Scientist: The target is a methyltransferase small domain-containing protein.

Target sequence: MIGRKYLTSKDVFNPKYFRTSEFMARHICVTPEDEVLDIGTGSGILAIVAGFKARRVLAVDINPEAVRIAQKNIKRHGLESTVRVIEGDLFSSLPSGSIFDVILINPPYLEGIPQDNLGLALYDPAKSLIKRFFKEASHYLKPDGFVQMAYSSIAEPERVLRIANEFGWRFQTLAESKELFETYIIWKLTPDREK

Starting binder: GLKLEDLSDEYQEIYEELKEEAKEKFGDDFEKYEEDFKEAFEDAVEFVKDVLKDINDEEKKAIAVRVFGSFAIEELAEEKQ

Co-folded model of the target and the binder:
Amino acid sequence: MIGRKYLTSKDVFNPKYFRTSEFMARHICVTPEDEVLDIGTGSGILAIVAGFKARRVLAVDINPEAVRIAQKNIKRHGLESTVRVIEGDLFSSLPSGSIFDVILINPPYLEGIPQDNLGLALYDPAKSLIKRFFKEASHYLKPDGFVQMAYSSIAEPERVLRIANEFGWRFQTLAESKELFETYIIWKLTPDREK
Amino acid sequence: GLKLEDLSDEYQEIYEELKEEAKEKFGDDFEKYEEDFKEAFEDAVEFVKDVLKDINDEEKKAIAVRVFGSFAIEELAEEKQ
């Protein structure tokens, strides 16, 4: 598959994000009627796979280089009518009234202070991005909507699930892939409707 | 895994188009990496067949093979630089 090299043609290589995105793409659960949001789209891989399966996809990345690369790939292959990419921090740049059937996210999960553009794609110190995501995401979901999130066994997945529960999310594991030094995990997360 | 020679004529034609694109990027070095490009394309086709297994639109699948074949070959080109 295509990995971080599309994001890093001028920057630093990240094979972990590539492999988790490919694994997640194999487990995307969308229908032809679905409106999809892809958070942290990178080169656009998840958004493009979703675009072949769903009605429309909006993709967001905070890194302007990632946005430019993803937009180039989408235009190159004639996918503009189905997939749109914008620059933004999580939900901050979404059009007013945006609401989705499915939100896809393959977040950074390593602890540490980012030192470059690759570091921003890899690190989530104190799980601050995850906390912001779970705090806000349910406002952008239709009543039966859900989140699909990729994660890793090396990044304290139980802590992430506790954070999700604190913000009113239930989860189920859709898939796991055992790798040499970690297990990739795909979760489906739904807002707890009884709260 | 999937082998190029066992793929449909349409997918083999897509491979040939992408191979010409890769030759432009690698120039004289292409022969060194040709088997790697073939394998990368085969992996991309396997990926497309998996992620779009429930789609019954062959034109859409061919577009996807071109998209992800192009991504895989471009990624390999970046790795070899």

Colleague: All structures and binding effects here are predicted by computation, not measured in a laboratory.

Scientist: Would changing the binder's phenylalanine 47 to tyrosine and aspartate 50 to alanine help or hurt the interaction?

Colleague: Hurt, badly, by prediction. In helix 2, Phe47 lies against the target's Met1, Glu22, Ala25, Arg26 and Val49, whereas tyrosine reaches only Phe13 and Glu22. Ala50 gives up a salt bridge to the target's Arg26. The added hydroxyl may suit that partly greasy site poorly, but either mutation could be responsible.

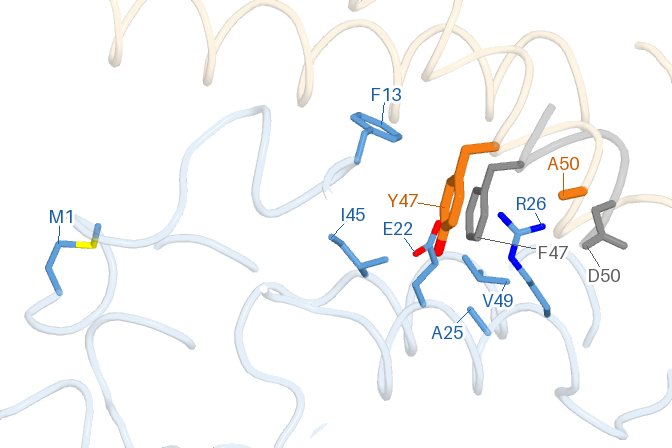
Phenylalanine 47 to tyrosine and aspartate 50 to alanine near target Glu22, Arg26 and Val49, with old side chains gray, new ones orange and target residues blue. These views use one predicted model apiece and draw its polar contacts as dashes; the discussion ignores those that don't recur across predictions.

Scientist: Should I prioritize glutamate 74 to lysine with glutamate 78 to aspartate?

Colleague: No, predicted binding falls. Both sit in helix 3. Glu74 forms a salt bridge with the target's Arg76, and lysine puts a positive charge there instead, which probably repels it. Position 78 loses only a glancing contact with the target's Ser9.

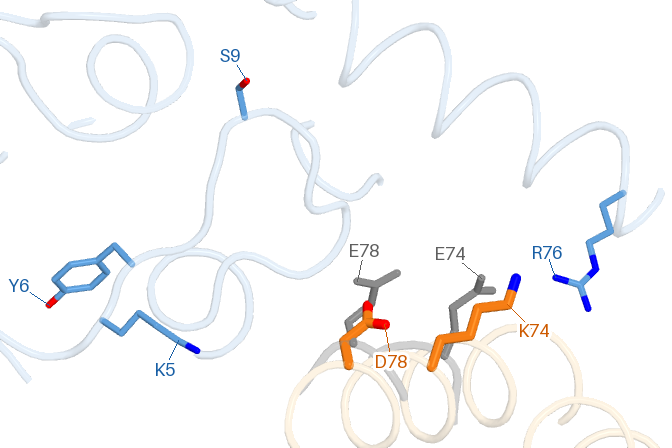
Glutamate 74 to lysine and glutamate 78 to aspartate, with target Ser9 and Arg76.

Scientist: I claim that phenylalanine 47 to leucine with alanine 64 to lysine beats the running best. Do you agree?

Colleague: I disagree; it is predicted to be far worse. No reliable bound arrangement emerges, so I can only reason from the old contacts. Leucine may underfill the site of the Phe47 ring, and lysine may crowd the spot where little Ala64, in helix 3, meets the target's Phe52.

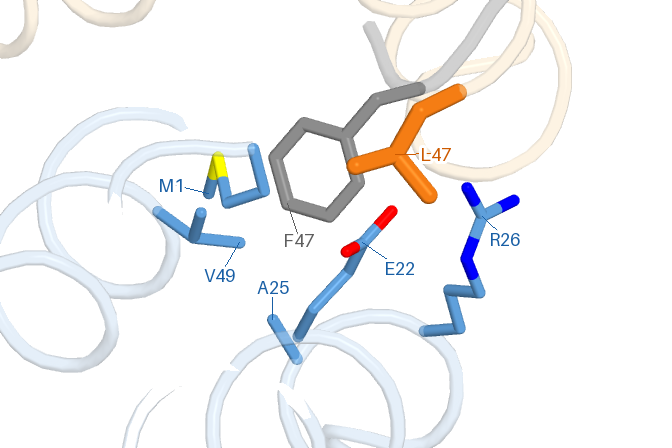
Phenylalanine 47 to leucine, laid onto the earlier pose, with target Ala25, Arg26 and Val49.

Scientist: Do isoleucine 63 to threonine and valine 67 to isoleucine help or hurt?

Colleague: Neither, really, in the prediction, so the starting design stays. On helix 3, Thr63 keeps contact with the target's Phe52, and the larger Ile67 adds Ile48 and Phe52 to its contact with target His77. But the binder moves, losing its Lys60 hydrogen bond and the links from Ser70 and Glu74 to target Arg76. Gains and losses may cancel.

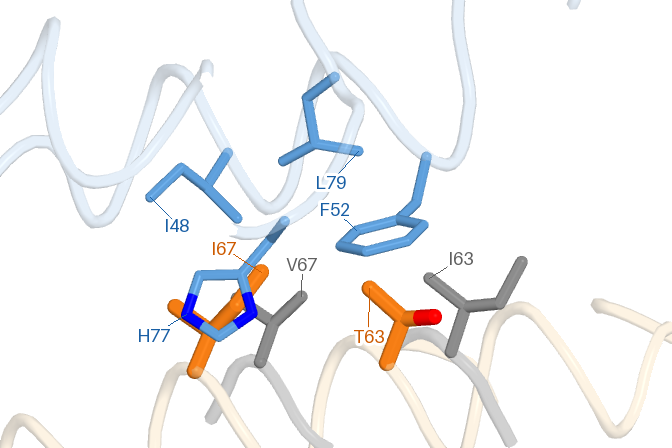
Isoleucine 63 to threonine and valine 67 to isoleucine, with target Ile48, Phe52 and His77.

Scientist: Is valine 67 to alanine with glutamate 79 to lysine worth prioritizing?

Colleague: No, computed binding drops sharply. Ala67 still touches the target's His77, but the binder repositions and its Lys60 loses a hydrogen bond to the backbone of target Phe52. Position 79, late in helix 3, has no lasting contact either way. Lost bulk at 67 is a plausible cause, though the charge reversal could matter too.

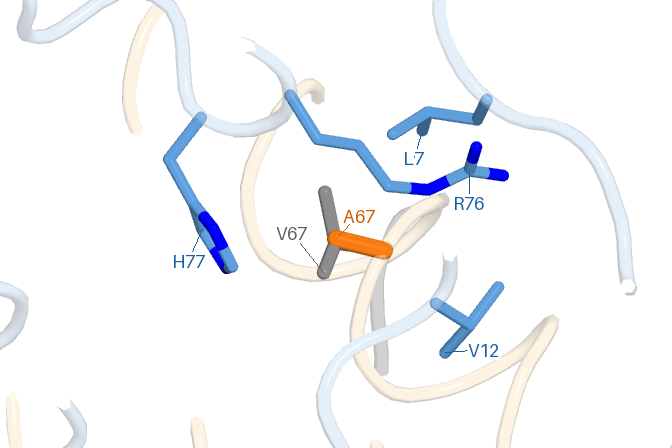
Valine 67 to alanine, with the old binder laid onto the new pose, near target Arg76 and His77.

Scientist: Suppose I say lysine 60 to leucine with alanine 72 to leucine makes a better binder.

Colleague: The prediction disagrees: it is much worse, with no dependable pose. In helix 3, Lys60 rests on the target's Phe52 and hydrogen-bonds to its backbone, which a leucine side chain cannot do. Ala72 only grazes target Ile2, and there may be no room for anything larger.

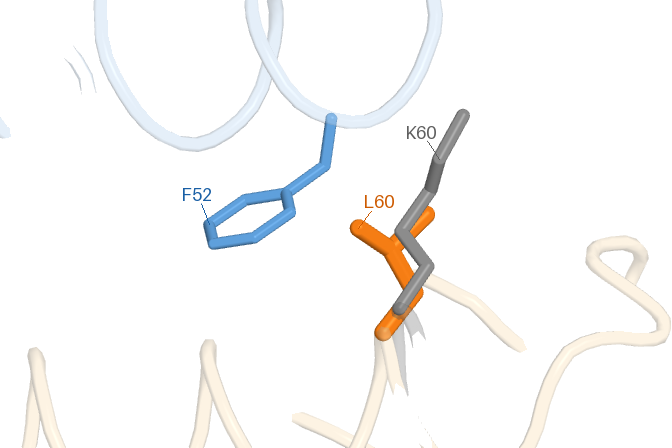
Lysine 60 to leucine beside target Phe52.

Scientist: What do alanine 64 to serine and phenylalanine 71 to methionine do to the interaction?

Colleague: They hurt, according to the model. Ser64 trades contact with the target's Phe52 for a hydrogen bond to His77. In helix 3, Phe71 touches target Ile45, Ile48 and Asn73; methionine drops Ile48 and adds Phe18 and Ser43. The binder shifts, losing its Glu21 salt bridge and Lys60 hydrogen bond, which may outweigh the gains.

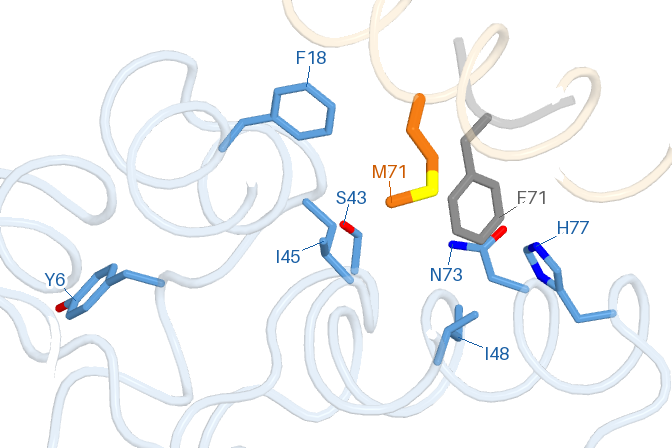
Phenylalanine 71 to methionine among target Phe18, Ser43, Ile45, Ile48 and Asn73.

Scientist: Should I prioritize phenylalanine 71 to methionine with glutamate 75 to glutamine?

Colleague: Yes, predicted binding rises, and this becomes the running best. Met71 keeps the target's Ile45, Ile48 and Asn73 and adds Ser43. Glu75, a turn further along, had no stable partner, but neutral glutamine lies against target Phe13 and Phe18 and hydrogen-bonds to the Phe13 backbone. The binder resettles, with Glu74 and Glu78 also meeting Phe13 and Glu74 leaving target Arg76. Engaging this aromatic patch probably helps, though neither mutation is tested alone.

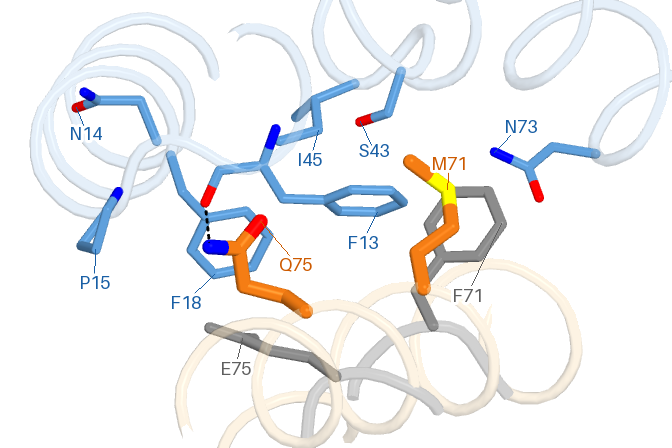
Phenylalanine 71 to methionine and glutamate 75 to glutamine, with target Phe13, Phe18, Ser43 and Ile45.

Scientist: My next claim is that adding tyrosine 11 to glutamate and isoleucine 55 to valine improves on that. Agreed?

Colleague: Agreed, it is predicted to bind better, and both mutations carry forward. The contacts don't explain why. Position 11, in helix 1, has no persistent target contact before or after. In the loop, Ile55 brushes the target's Phe52, and valine brushes Phe52 and Lys53.

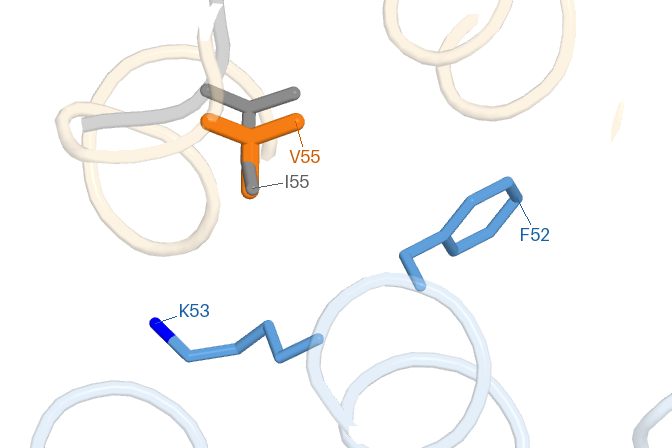
Isoleucine 55 to valine near target Phe52 and Lys53.

Scientist: Would alanine 64 to aspartate with glutamate 74 to histidine help or hurt?

Colleague: Hurt greatly, by prediction, leaving no trustworthy complex. Aspartate would put a charge against the target's Phe52 ring. Glu74 now touches target Phe13 and pairs with Lys72, and histidine lacks the negative charge for that salt bridge. Either could be costly.

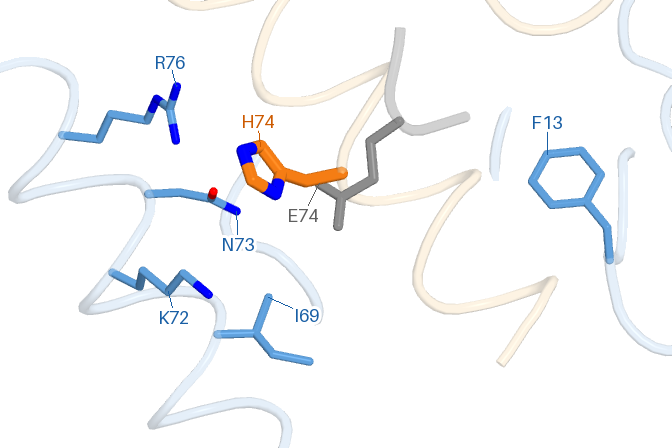
Glutamate 74 to histidine, with target Phe13, Lys72 and Arg76.

Scientist: Would you prioritize reverting valine 55 to isoleucine and glutamine 75 to glutamate?

Colleague: No, expected binding falls. Position 55 makes the same faint contacts either way. Glu75 leaves the target's Phe13 and Phe18 and only skims Met1 and Asn14, while the binder's Met71 loses target Ile48. Unlike glutamine, a charged glutamate side chain cannot donate a hydrogen bond, which may be the trouble.

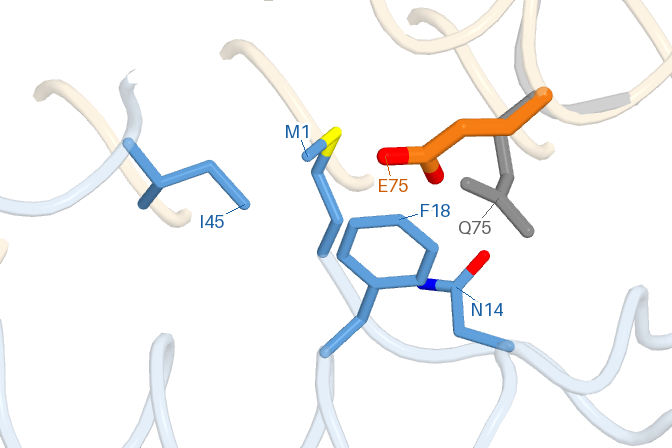
Glutamine 75 to glutamate, with the old binder laid onto the new pose, near target Met1, Asn14 and Phe18.

Scientist: Agree or disagree: glutamate 21 to leucine with valine 67 to alanine outdoes the running best.

Colleague: Disagree; modelled binding is far weaker. Leucine removes the salt bridge from helix 1 to the target's Arg76. Val67 now touches target Ile48 and His77, whereas alanine lets go of Ile48 and meets Arg76 and His77. The binder slides, and its Ile63 loses target Phe52. Both candidates with Ala67 fare very poorly, suggesting that bulk matters there.

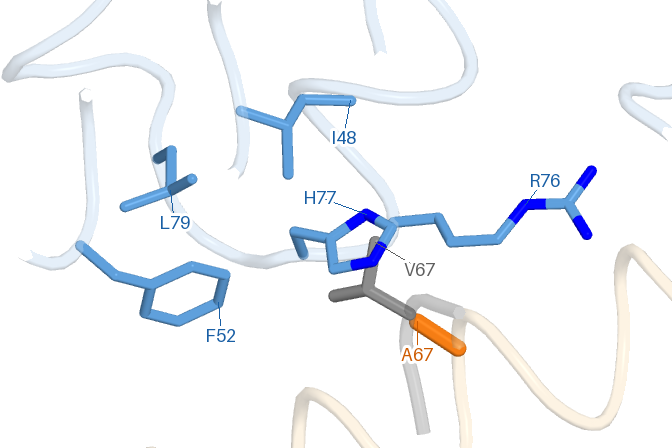
Valine 67 to alanine, with target Ile48, Arg76 and His77.

Scientist: Do glutamate 21 to isoleucine and glutamate 74 to leucine help or hurt?

Colleague: The prediction is that they hurt a great deal. The salt bridges to the target's Arg76 and Lys72 vanish, and neither hydrophobic replacement finds a lasting partner. The binder's Met71 also comes away from target Ile45, Ile48 and Asn73. The two acids may help hold it in place.

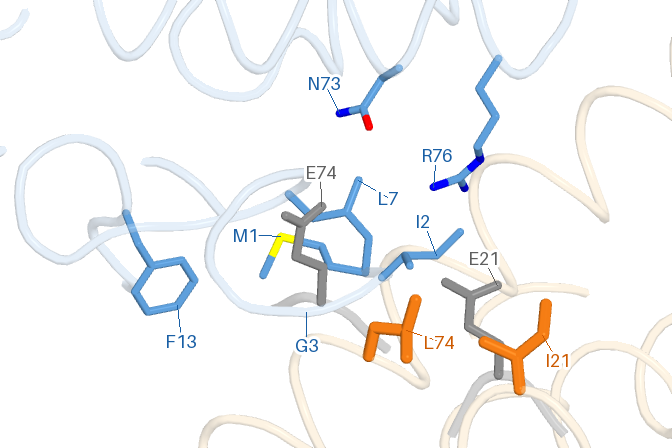
Glutamate 21 to isoleucine and glutamate 74 to leucine, with target Phe13, Asn73 and Arg76.

Scientist: Should glutamate 21 to aspartate with aspartate 50 to asparagine be a priority?

Colleague: No, predicted binding declines. Asp21 keeps the charge but loses the target's Arg76, presumably because it is too short. Asn50 still touches target Arg26 but swaps that salt bridge for a hydrogen bond to Glu22. A new bridge from binder Asp54 to target Lys53 apparently doesn't compensate.

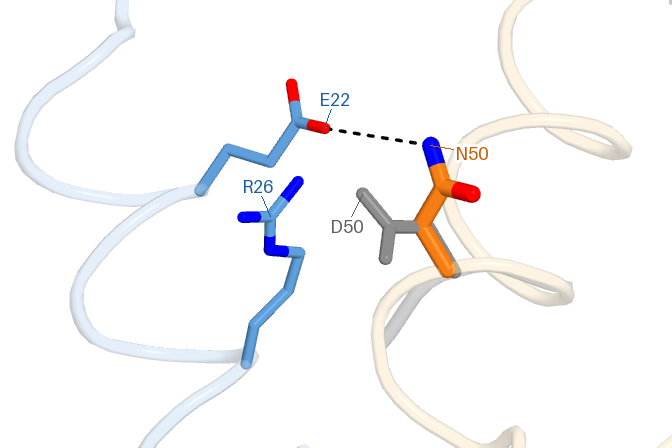
Aspartate 50 to asparagine, with the old binder laid onto the new pose, near target Glu22 and Arg26.

Scientist: I claim valine 51 to isoleucine with glutamine 75 to glutamate binds better than the running best. Do you agree?

Colleague: No, it is computed to be far worse. In helix 2, Ile51 keeps the target's Arg26 and Val49 and the backbone hydrogen bond to Lys53, but loses Ala25. Glu75 stays against target Phe13 and Phe18 this time, yet again lacks the hydrogen bond. The binder's Val67, Phe68 and Met71 each lose a contact, so the extra bulk at 51 may disturb the fit.

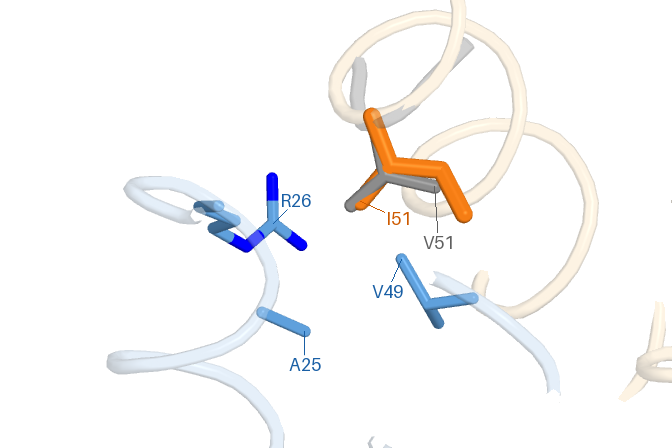
Valine 51 to isoleucine, with target Ala25, Arg26 and Val49.

Scientist: Which design comes out best overall?

Colleague: The one carrying tyrosine 11 to glutamate, isoleucine 55 to valine, phenylalanine 71 to methionine and glutamate 75 to glutamine. It is predicted to bind far better than the start, with a confidently modelled interface.

Final binder: GLKLEDLSDEEQEIYEELKEEAKEKFGDDFEKYEEDFKEAFEDAVEFVKDVLKDVNDEEKKAIAVRVFGSMAIEQLAEEKQ

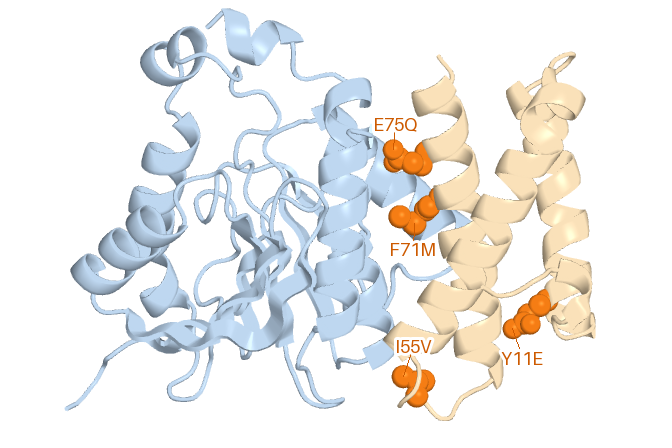
The final complex, with the target pale blue, the binder pale orange and the side chains that differ from the start as orange spheres.

Scientist: So what does this target want from a binder?

Colleague: The predictions favor closely fitting hydrophobic side chains in the middle: Phe47 and Val51 against the target's Ala25, Arg26 and Val49, and Val67, Phe68 and Met71 around its Ile45 and Ile48. Target Phe52 is best met by Leu52, Ile63, a small Ala64 and a hydrogen-bonding Lys60, and its Phe13 and Phe18 by a neutral amide, Gln75.

Around these, they favor acids facing the target's positive charges: Glu46 and Asp50 for Arg26, the long Glu21 for Arg76, and Glu74 for Lys72. They argue against replacing Glu21, Asp50, Glu74, Phe47 or Lys60, shrinking Val67, enlarging Val51, putting a polar residue at 64 or restoring the charge at 75. Since mutations come in pairs, each single-position preference remains an inference.